Target, acylphosphatase: MYAIISGRVQGVFFRVNTKNKAYELGLTGWVKNRWDGKVEVACEGAKEKIDKMLEWLKKGPKYAKVTNVEHYFDVKEEGFQDFEIVF

Starting design, a 71-residue minibinder: GGKSPREVLTKEQYEVLLSLYGGEENMYNLEFLKEEARGTKVFIEANPDEDNTELKIAYEAMLKLIKDKEQ

This is the structural model for those sequences.
């Protein structure tokens, strides 16, 4: 899955909580802050776990105000071996 | 440096940061701490009308961890 999260989503520990959620769900991939204030996520794993990640991303961490989650399930698999925060 | 977060932080600072981070792992990563501290400060300054009490505690906690690791 590839997702772009919009709203008040930077500076609120979004990236670290996404990484923690990915580890909980057994997903691999990455998360980063974009220059335009959005958060980007790529994750790979079992479909049911990806669906749970998507539902979590719609809420985000405590101080986040998520207004939109643009997402795509049908993306090329990269074969990620871990889940990383990208700077 | 090399002290644990519990040795560096007050109980309140530790518990606040632990709650926001969802674990201790990233409290040991200097690059991560610096980036999160910068982002938290920007958020506090951009949202002065919000109740930022907890985020200010987290910010000070991150600064203490950074100082300890850079020694």
């Amino acid at each position: 899955m590839y997702a772009i999260i919009s709203g008040r989503v930077q500076g609120v520990f979004f990236r670290v909580n996404t990484k923690n959620k990915a580890y909980e769900l057994g997903l691999t991939g990455w998360v980063k802050n974009r220059w335009d204030g959005k958060v980007e996520v790529a994750c790979e794993g079992a479909k049911e776990k990806i669906d749970k990640m998507l539902e979590w991303l719609k809420k985000g961490p405590k101080y986040a105000k998520v207004t939109n989650v643009e997402h795509y399930f049908d993306v090329k698999e990269e074969g990620f071996q871990d889940f990383e925060i990208v700077f | 440096g090399g002290k644990s977060p519990r040795e560096v932080l007050t109980k309140e600072q530790y518990e606040v940061l632990l709650s926001l981070y969802g674990g201790e792992e990233n409290m040991y990563n200097l690059e991560f701490l610096k980036e999160e501290a910068r982002g938290t400060k920007v958020f506090i300054e951009a949202n002065p009308d919000e109740d930022n009490t907890e985020l200010k505690i987290a910010y000070e906690a991150m600064l203490k961890l950074i100082k300890d690791k850079e020694q």

The site centres on target Phe13, a loop residue, with further nonpolar surface at target Val16, Tyr63, Ile85 and Phe87. Target Arg8, Arg15, Lys19 and Lys62 add positive charge. The binder meets this mixed surface with four helices.

All structures and binding changes here come from computational prediction, not from experiment. Every mutation is in the binder, and each variant is built on and compared with the running best, initially the starting design. Mutations carry forward only where stated.

## Variant 1

With p.Glu36Trp in helix 3 and p.Glu50Met in a loop, predicted affinity is about unchanged. Trp36 trades a salt bridge to target Arg15 for packing against target Arg15, Ile85 and Phe87, while Met50 rests against target Arg8 without the former charge pairing. Added packing may offset the lost salt bridges.

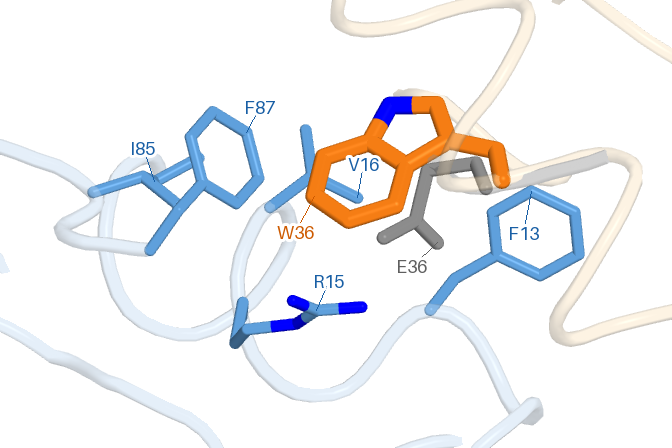
The p.Glu36Trp site, with the old side chain gray, the new one orange, and target Phe13, Arg15, Val16, Ile85 and Phe87 blue. Each close-up shows one of several predicted models, with close polar atoms joined by dashes; a bond that most other predictions lack is treated as absent in the text.

## Variant 2

Combining p.Gly23Ser in a loop with p.Glu31Ala in helix 3 makes predicted affinity rise, and both carry forward. Ser23 grazes target Asn20, where glycine had no steady contact, and Ala31 gives up the glutamate's contact with target Phe87. These small changes do not explain the gain.

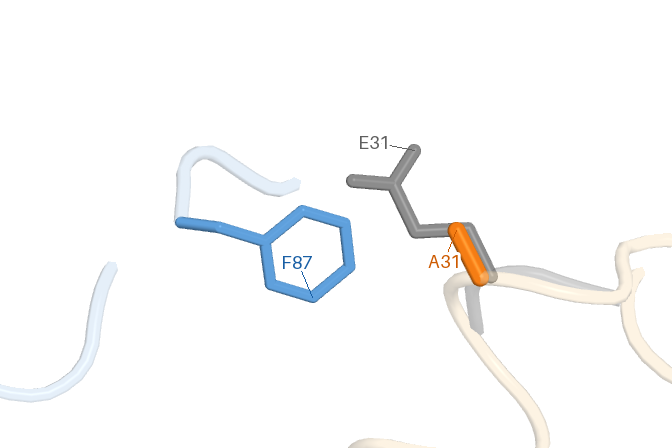
The p.Glu31Ala site beside target Phe87.

## Variant 3

After p.Glu25Lys in helix 2 and p.Glu35Asp in helix 3, predicted affinity stays about level. Lys25 loses the salt bridge to target Lys19 and only brushes target Tyr23. Asp35 stays against target Phe87 and pairs with target Arg15, so loss and gain may cancel.

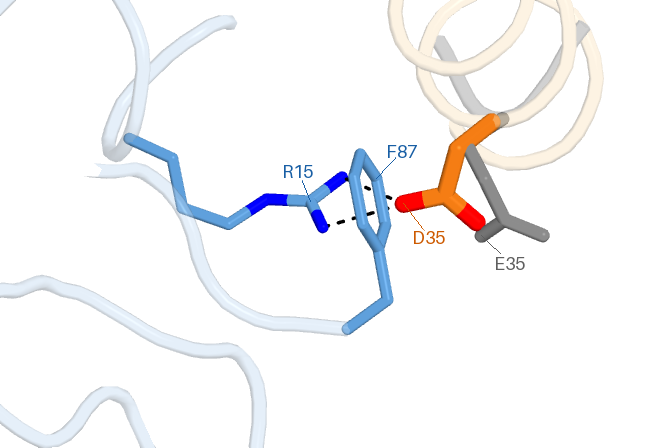
The p.Glu35Asp site with target Arg15 and Phe87.

## Variant 4

With p.Asn26Glu in helix 2 and p.Thr53Ser in helix 4, predicted affinity rises, giving a new running best. Asn26 scarcely reached the target, whereas Glu26 lies against target Val16 and Ile85 and forms a salt bridge with target Lys19. Position 53 has no steady contact either way, so Glu26 is the likelier contributor, though it is not tested alone.

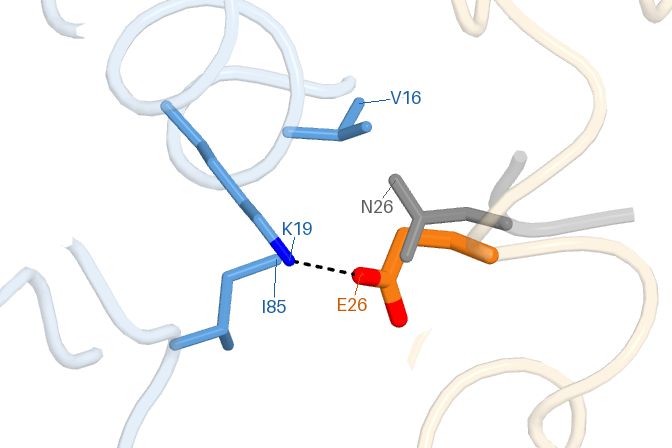
The p.Asn26Glu site with target Val16, Lys19 and Ile85.

## Variant 5

Helix 4 takes p.Glu54Gln and p.Ala58Val, and predicted affinity falls sharply. Gln54 hydrogen-bonds to target Lys62 and Tyr63 but lacks the charge for the former salt bridge to that lysine. Val58 presses more closely on target Phe13, whose backbone loses a hydrogen bond from binder Glu36. Lost charge, crowding or both could be responsible.

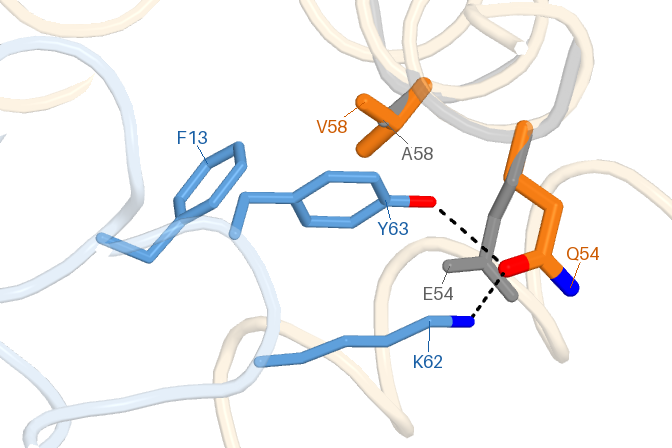
The p.Glu54Gln and p.Ala58Val sites with target Phe13, Lys62 and Tyr63.

## Variant 6

When p.Gly22Gln in a loop accompanies p.Glu36Val in helix 3, predicted affinity falls. Gln22 makes fuller contact with target Asn20, but binder Tyr21 loses its backbone hydrogen bond there. Val36 still touches target Phe13 yet cannot bond to its backbone or pair with target Arg15, a plausible cost.

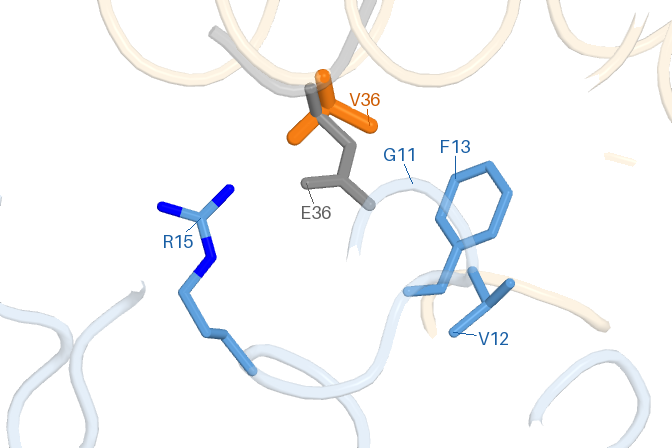
The p.Glu36Val site with target Gly11, Val12, Phe13 and Arg15.

## Variant 7

On its own, p.Thr40His in helix 3 makes predicted affinity fall steeply. Threonine only skimmed target Gly11 and Phe13, while histidine hydrogen-bonds to the backbone of the first and leans on the second. The added contacts do not explain the loss, though the ring may be too bulky beside this loop.

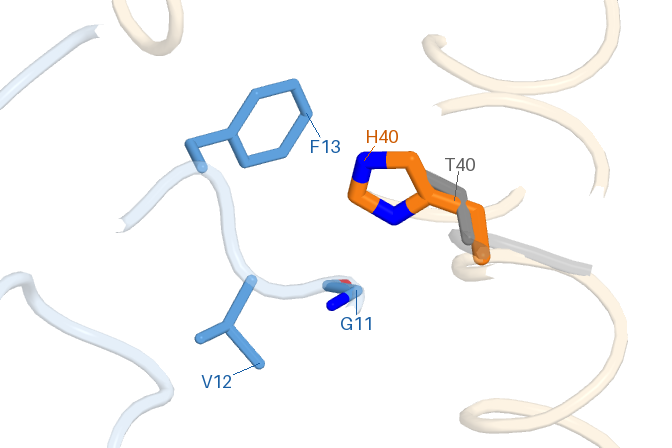
The p.Thr40His site with target Gly11, Val12 and Phe13.

## Variant 8

Helix 3 receives p.Ala31Leu and p.Phe32Asp, and predicted affinity falls. Both positions still touch target Phe87, but the short aspartate loses the ring's contacts with target Val16 and Ile85. Salt bridges from binder Glu25 and Glu35 also disappear, and the cost cannot be assigned to either mutation.

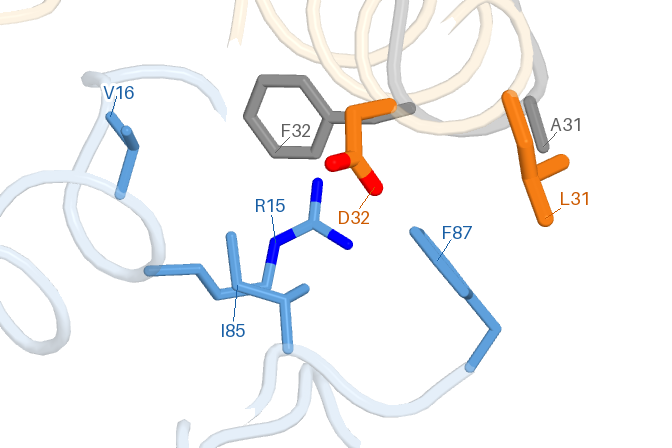
The p.Phe32Asp and p.Ala31Leu sites with target Arg15, Val16, Ile85 and Phe87.

## Variant 9

With p.Asn47Ala in a loop and p.Met62Phe in helix 4, predicted affinity falls a long way. Ala47 cannot keep the asparagine's hydrogen bond to target Arg8. Phe62 meets target Phe13 as methionine did, but binder Glu36 loses its hold on that residue, perhaps because the rigid ring disturbs the fit.

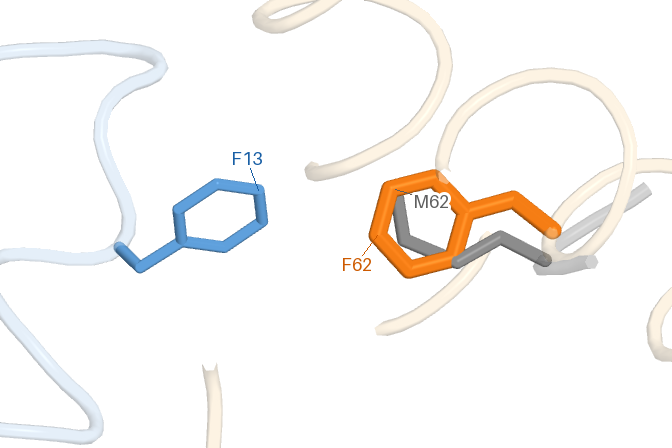
The p.Met62Phe site beside target Phe13.

## Variant 10

Pairing p.Tyr28Asp in helix 2 with p.Phe32Asp in helix 3 leaves predicted affinity much the same. Position 28 has no steady target contact before or after. Asp32 touches target Ile85 but loses target Val16 and Phe87. The ring at 32 thus appears dispensable, and the fall in variant 8 may depend on the accompanying Leu31.

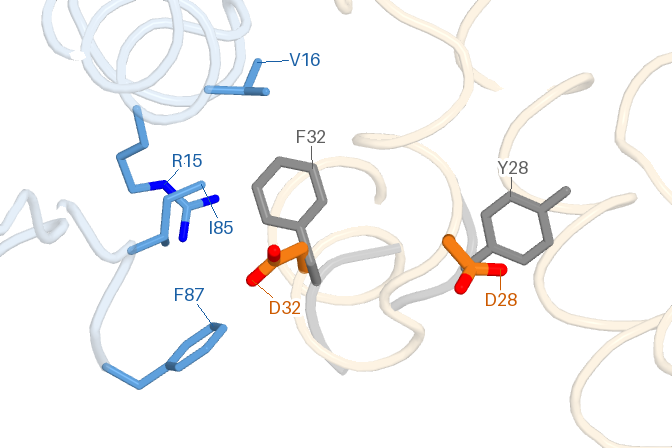
The p.Phe32Asp and p.Tyr28Asp sites with target Arg15, Val16, Ile85 and Phe87.

## Variant 11

In helix 2, p.Glu25Met and p.Glu26Asp together make predicted affinity fall. Met25 exchanges a salt bridge to target Lys19 for contact with target Tyr23. Asp26 retains target Val16 and Lys19 but no longer reaches target Ile85. Either the missing charge or the shorter reach could matter.

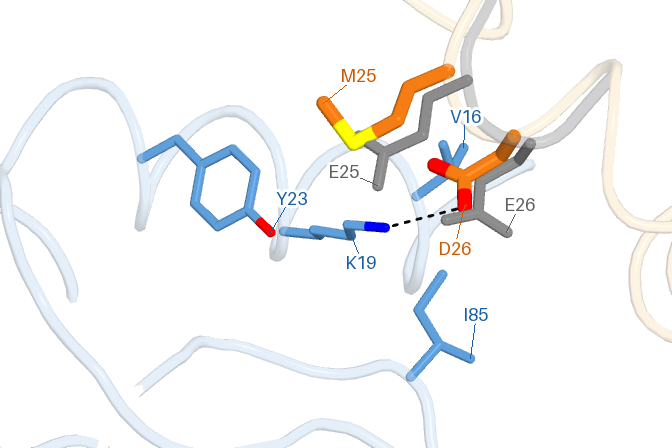
The p.Glu26Asp and p.Glu25Met sites with target Val16, Lys19, Tyr23 and Ile85.

## Variant 12

The sole mutation is p.Glu54Tyr in helix 4, and predicted affinity falls sharply. The salt bridge to target Lys62 and hydrogen bond to target Tyr63 give way to a glancing touch on the latter. Together with variant 5, this suggests that position 54 needs its carboxylate.

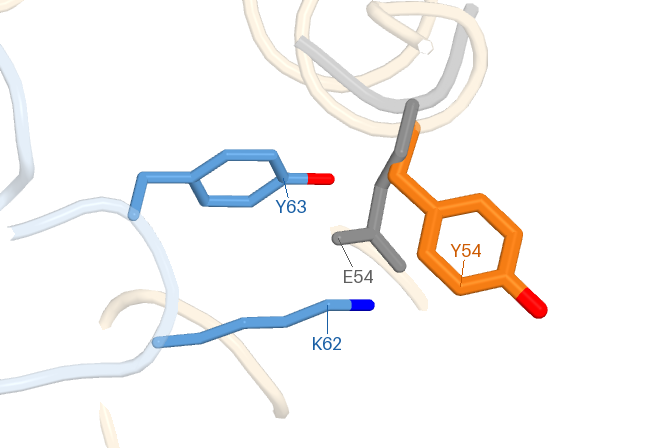
The p.Glu54Tyr site with target Lys62 and Tyr63.

## Variant 13

The sole mutation is p.Phe32Glu in helix 3, and predicted affinity rises, so it joins the running best. Packing against target Val16, Ile85 and Phe87 is replaced by a salt bridge to target Arg15. Elsewhere, binder Leu17 and Tyr21 gain contact with target Phe13 and Val16, respectively. Both Asp32 variants gained those contacts too but lacked this bridge, so glutamate's extra reach probably matters.

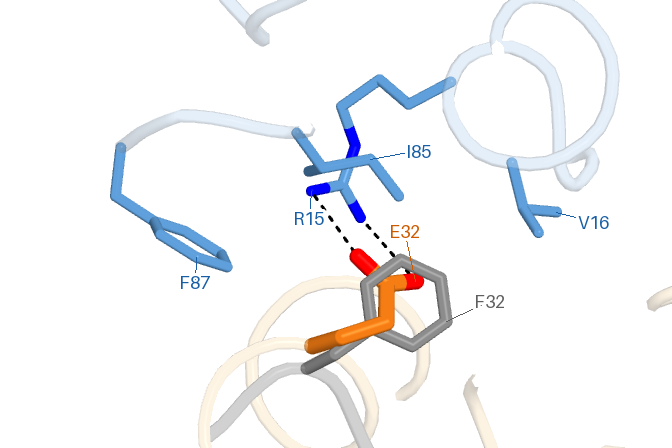
The p.Phe32Glu site with target Arg15, Val16, Ile85 and Phe87.

## Variant 14

After p.Gly22Val in a loop and p.Glu26Leu in helix 2, predicted affinity falls heavily. Leu26 keeps target Val16 but loses target Ile85 and the salt bridge to target Lys19. Gly22 lay near target Asn20, whereas Val22 meets target Phe13 and binder Tyr21 loses that contact, suggesting a local rearrangement.

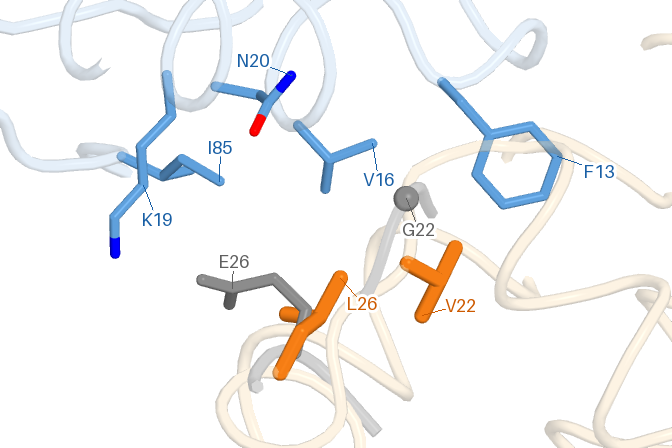
The p.Glu26Leu and p.Gly22Val sites with target Phe13, Val16, Lys19, Asn20 and Ile85.

## Variant 15

Helix 1 takes p.Leu20Tyr and p.Tyr21Phe, with a large fall in predicted affinity. Both positions keep their packing around target Phe13 and their backbone hydrogen bonds, so their own contacts do not explain it. Losses elsewhere, including the bridge from binder Glu25 to target Lys19, may reflect a shifted fit.

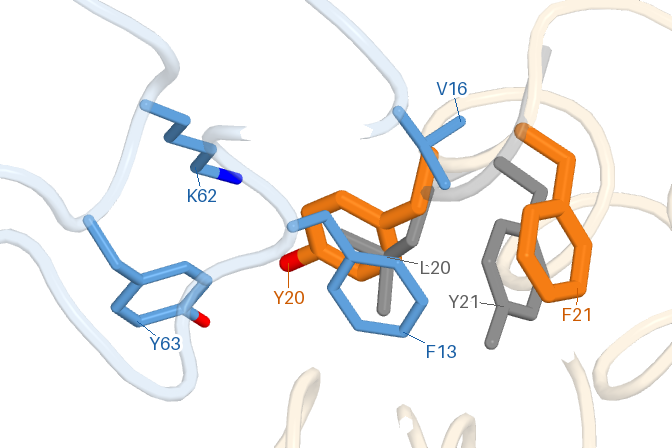
The p.Leu20Tyr and p.Tyr21Phe sites with target Phe13, Val16, Lys62 and Tyr63.

## Variant 16

With p.Glu26Asp in helix 2 and p.Glu36Phe in helix 3, predicted affinity falls. Asp26 again stops short of target Ile85. Phe36 lies against target Phe13, Arg15 and Val16 but forfeits the salt bridge to that arginine and hydrogen bonds to the backbone of target Val12 and Phe13. The new packing apparently does not cover the combined losses.

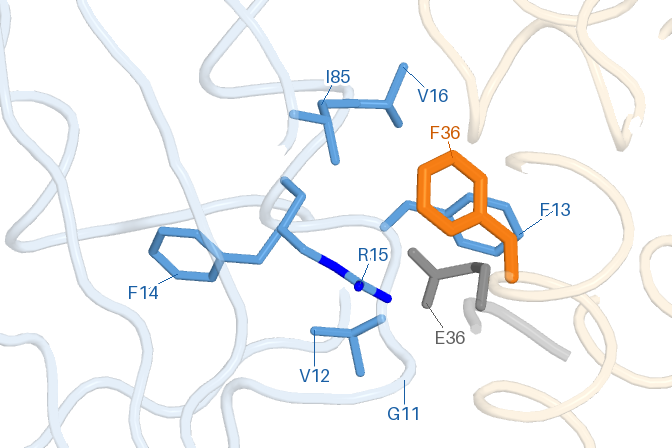
The p.Glu36Phe site with target residues including Val12, Phe13, Arg15 and Val16.

## Variant 17

Tested alone, p.Tyr21Phe in helix 1 leaves predicted affinity essentially steady. The ring still meets target Phe13 and Val16, and the bond to target Asn20 survives because it comes from the binder's backbone. The hydroxyl seems unnecessary, which points to the bulkier Tyr20, alone or in combination, as the trouble in variant 15.

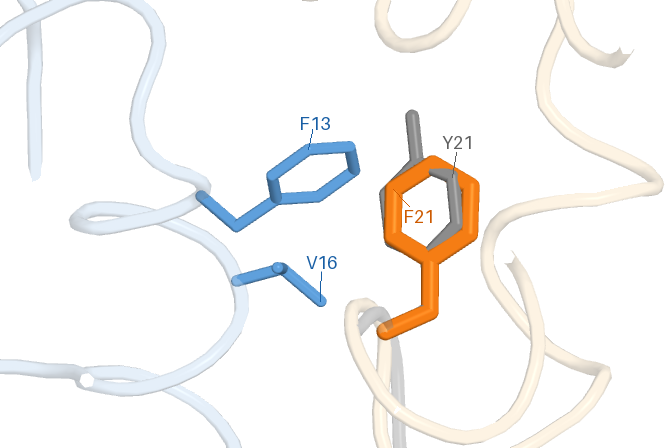
The p.Tyr21Phe site with target Phe13 and Val16.

## Variant 18

Combining p.Leu17Tyr in helix 1 with p.Glu36Arg in helix 3 makes predicted affinity fall steeply. Both positions still touch target Phe13, but Arg36 loses the glutamate's bonds to the target backbone and its salt bridge to target Arg15. Repulsion between the arginines is plausible, though the larger Tyr17 may contribute.

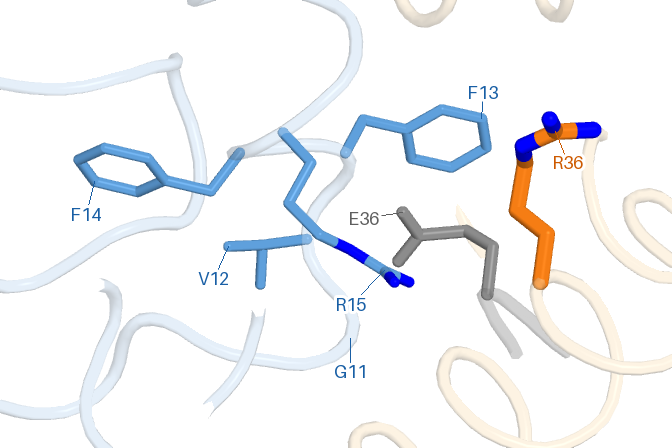
The p.Glu36Arg site with target Gly11, Val12, Phe13, Phe14 and Arg15.

## Variant 19

With p.Tyr21Trp in helix 1 and p.Leu55Trp in helix 4, predicted affinity falls sharply. Tyr21 had rested against target Phe13 and Val16, and Leu55 against target Tyr63. The variant cannot be placed reliably on the target, so overcrowding by the tryptophans remains a guess.

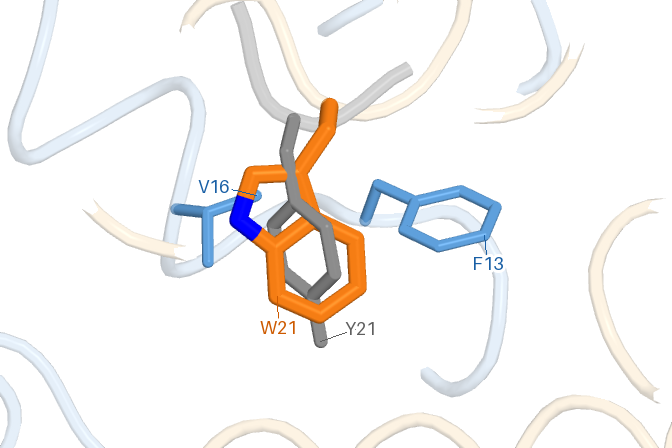
The p.Tyr21Trp site with target Phe13 and Val16.

## The final design

The overall best is variant 13: GGKSPREVLTKEQYEVLLSLYGSEEEMYNLAELKEEARGTKVFIEANPDEDNSELKIAYEAMLKLIKDKEQ

It carries p.Gly23Ser, p.Asn26Glu, p.Glu31Ala, p.Phe32Glu and p.Thr53Ser. Its predicted affinity is far above that of the starting design, and its interface is modelled with confidence.

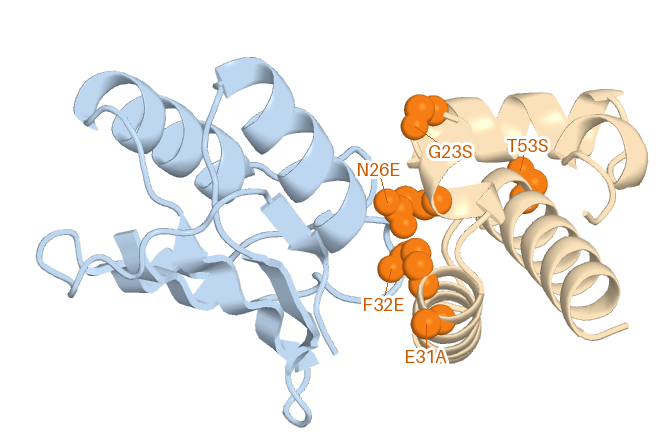
The final complex, with the target pale blue, the binder pale orange and side chains that differ from the start as orange spheres.

## What the target wants

The predictions favor a close nonpolar fit around target Phe13 and Tyr63, supplied by binder Leu17, Leu20, Tyr21, Leu55, Ala58 and Met62. Phenylalanine serves about equally well at position 21.

Around this core they favor glutamates facing positive charges: binder Glu54 at target Lys62, Glu32 and Glu36 at target Arg15, and Glu25 and Glu26 at target Lys19. The evidence is cleanest at 32 and 54, where single mutations isolate the effect. Length seems to count too, since aspartate misses contacts that glutamate makes at 26 and 32. Binder Glu36 also bonds to the backbone of the target loop. Variants with valine, phenylalanine or arginine there fare worse, although one with tryptophan holds level, and all carry a second mutation.

The predictions argue against removing the charge at binder position 54 or adding bulk around the core. Histidine at 40 is costly by itself, and variants that enlarge 17, 20, 21, 55, 58 or 62 all lose much predicted affinity, though those changes come only in paired mutations.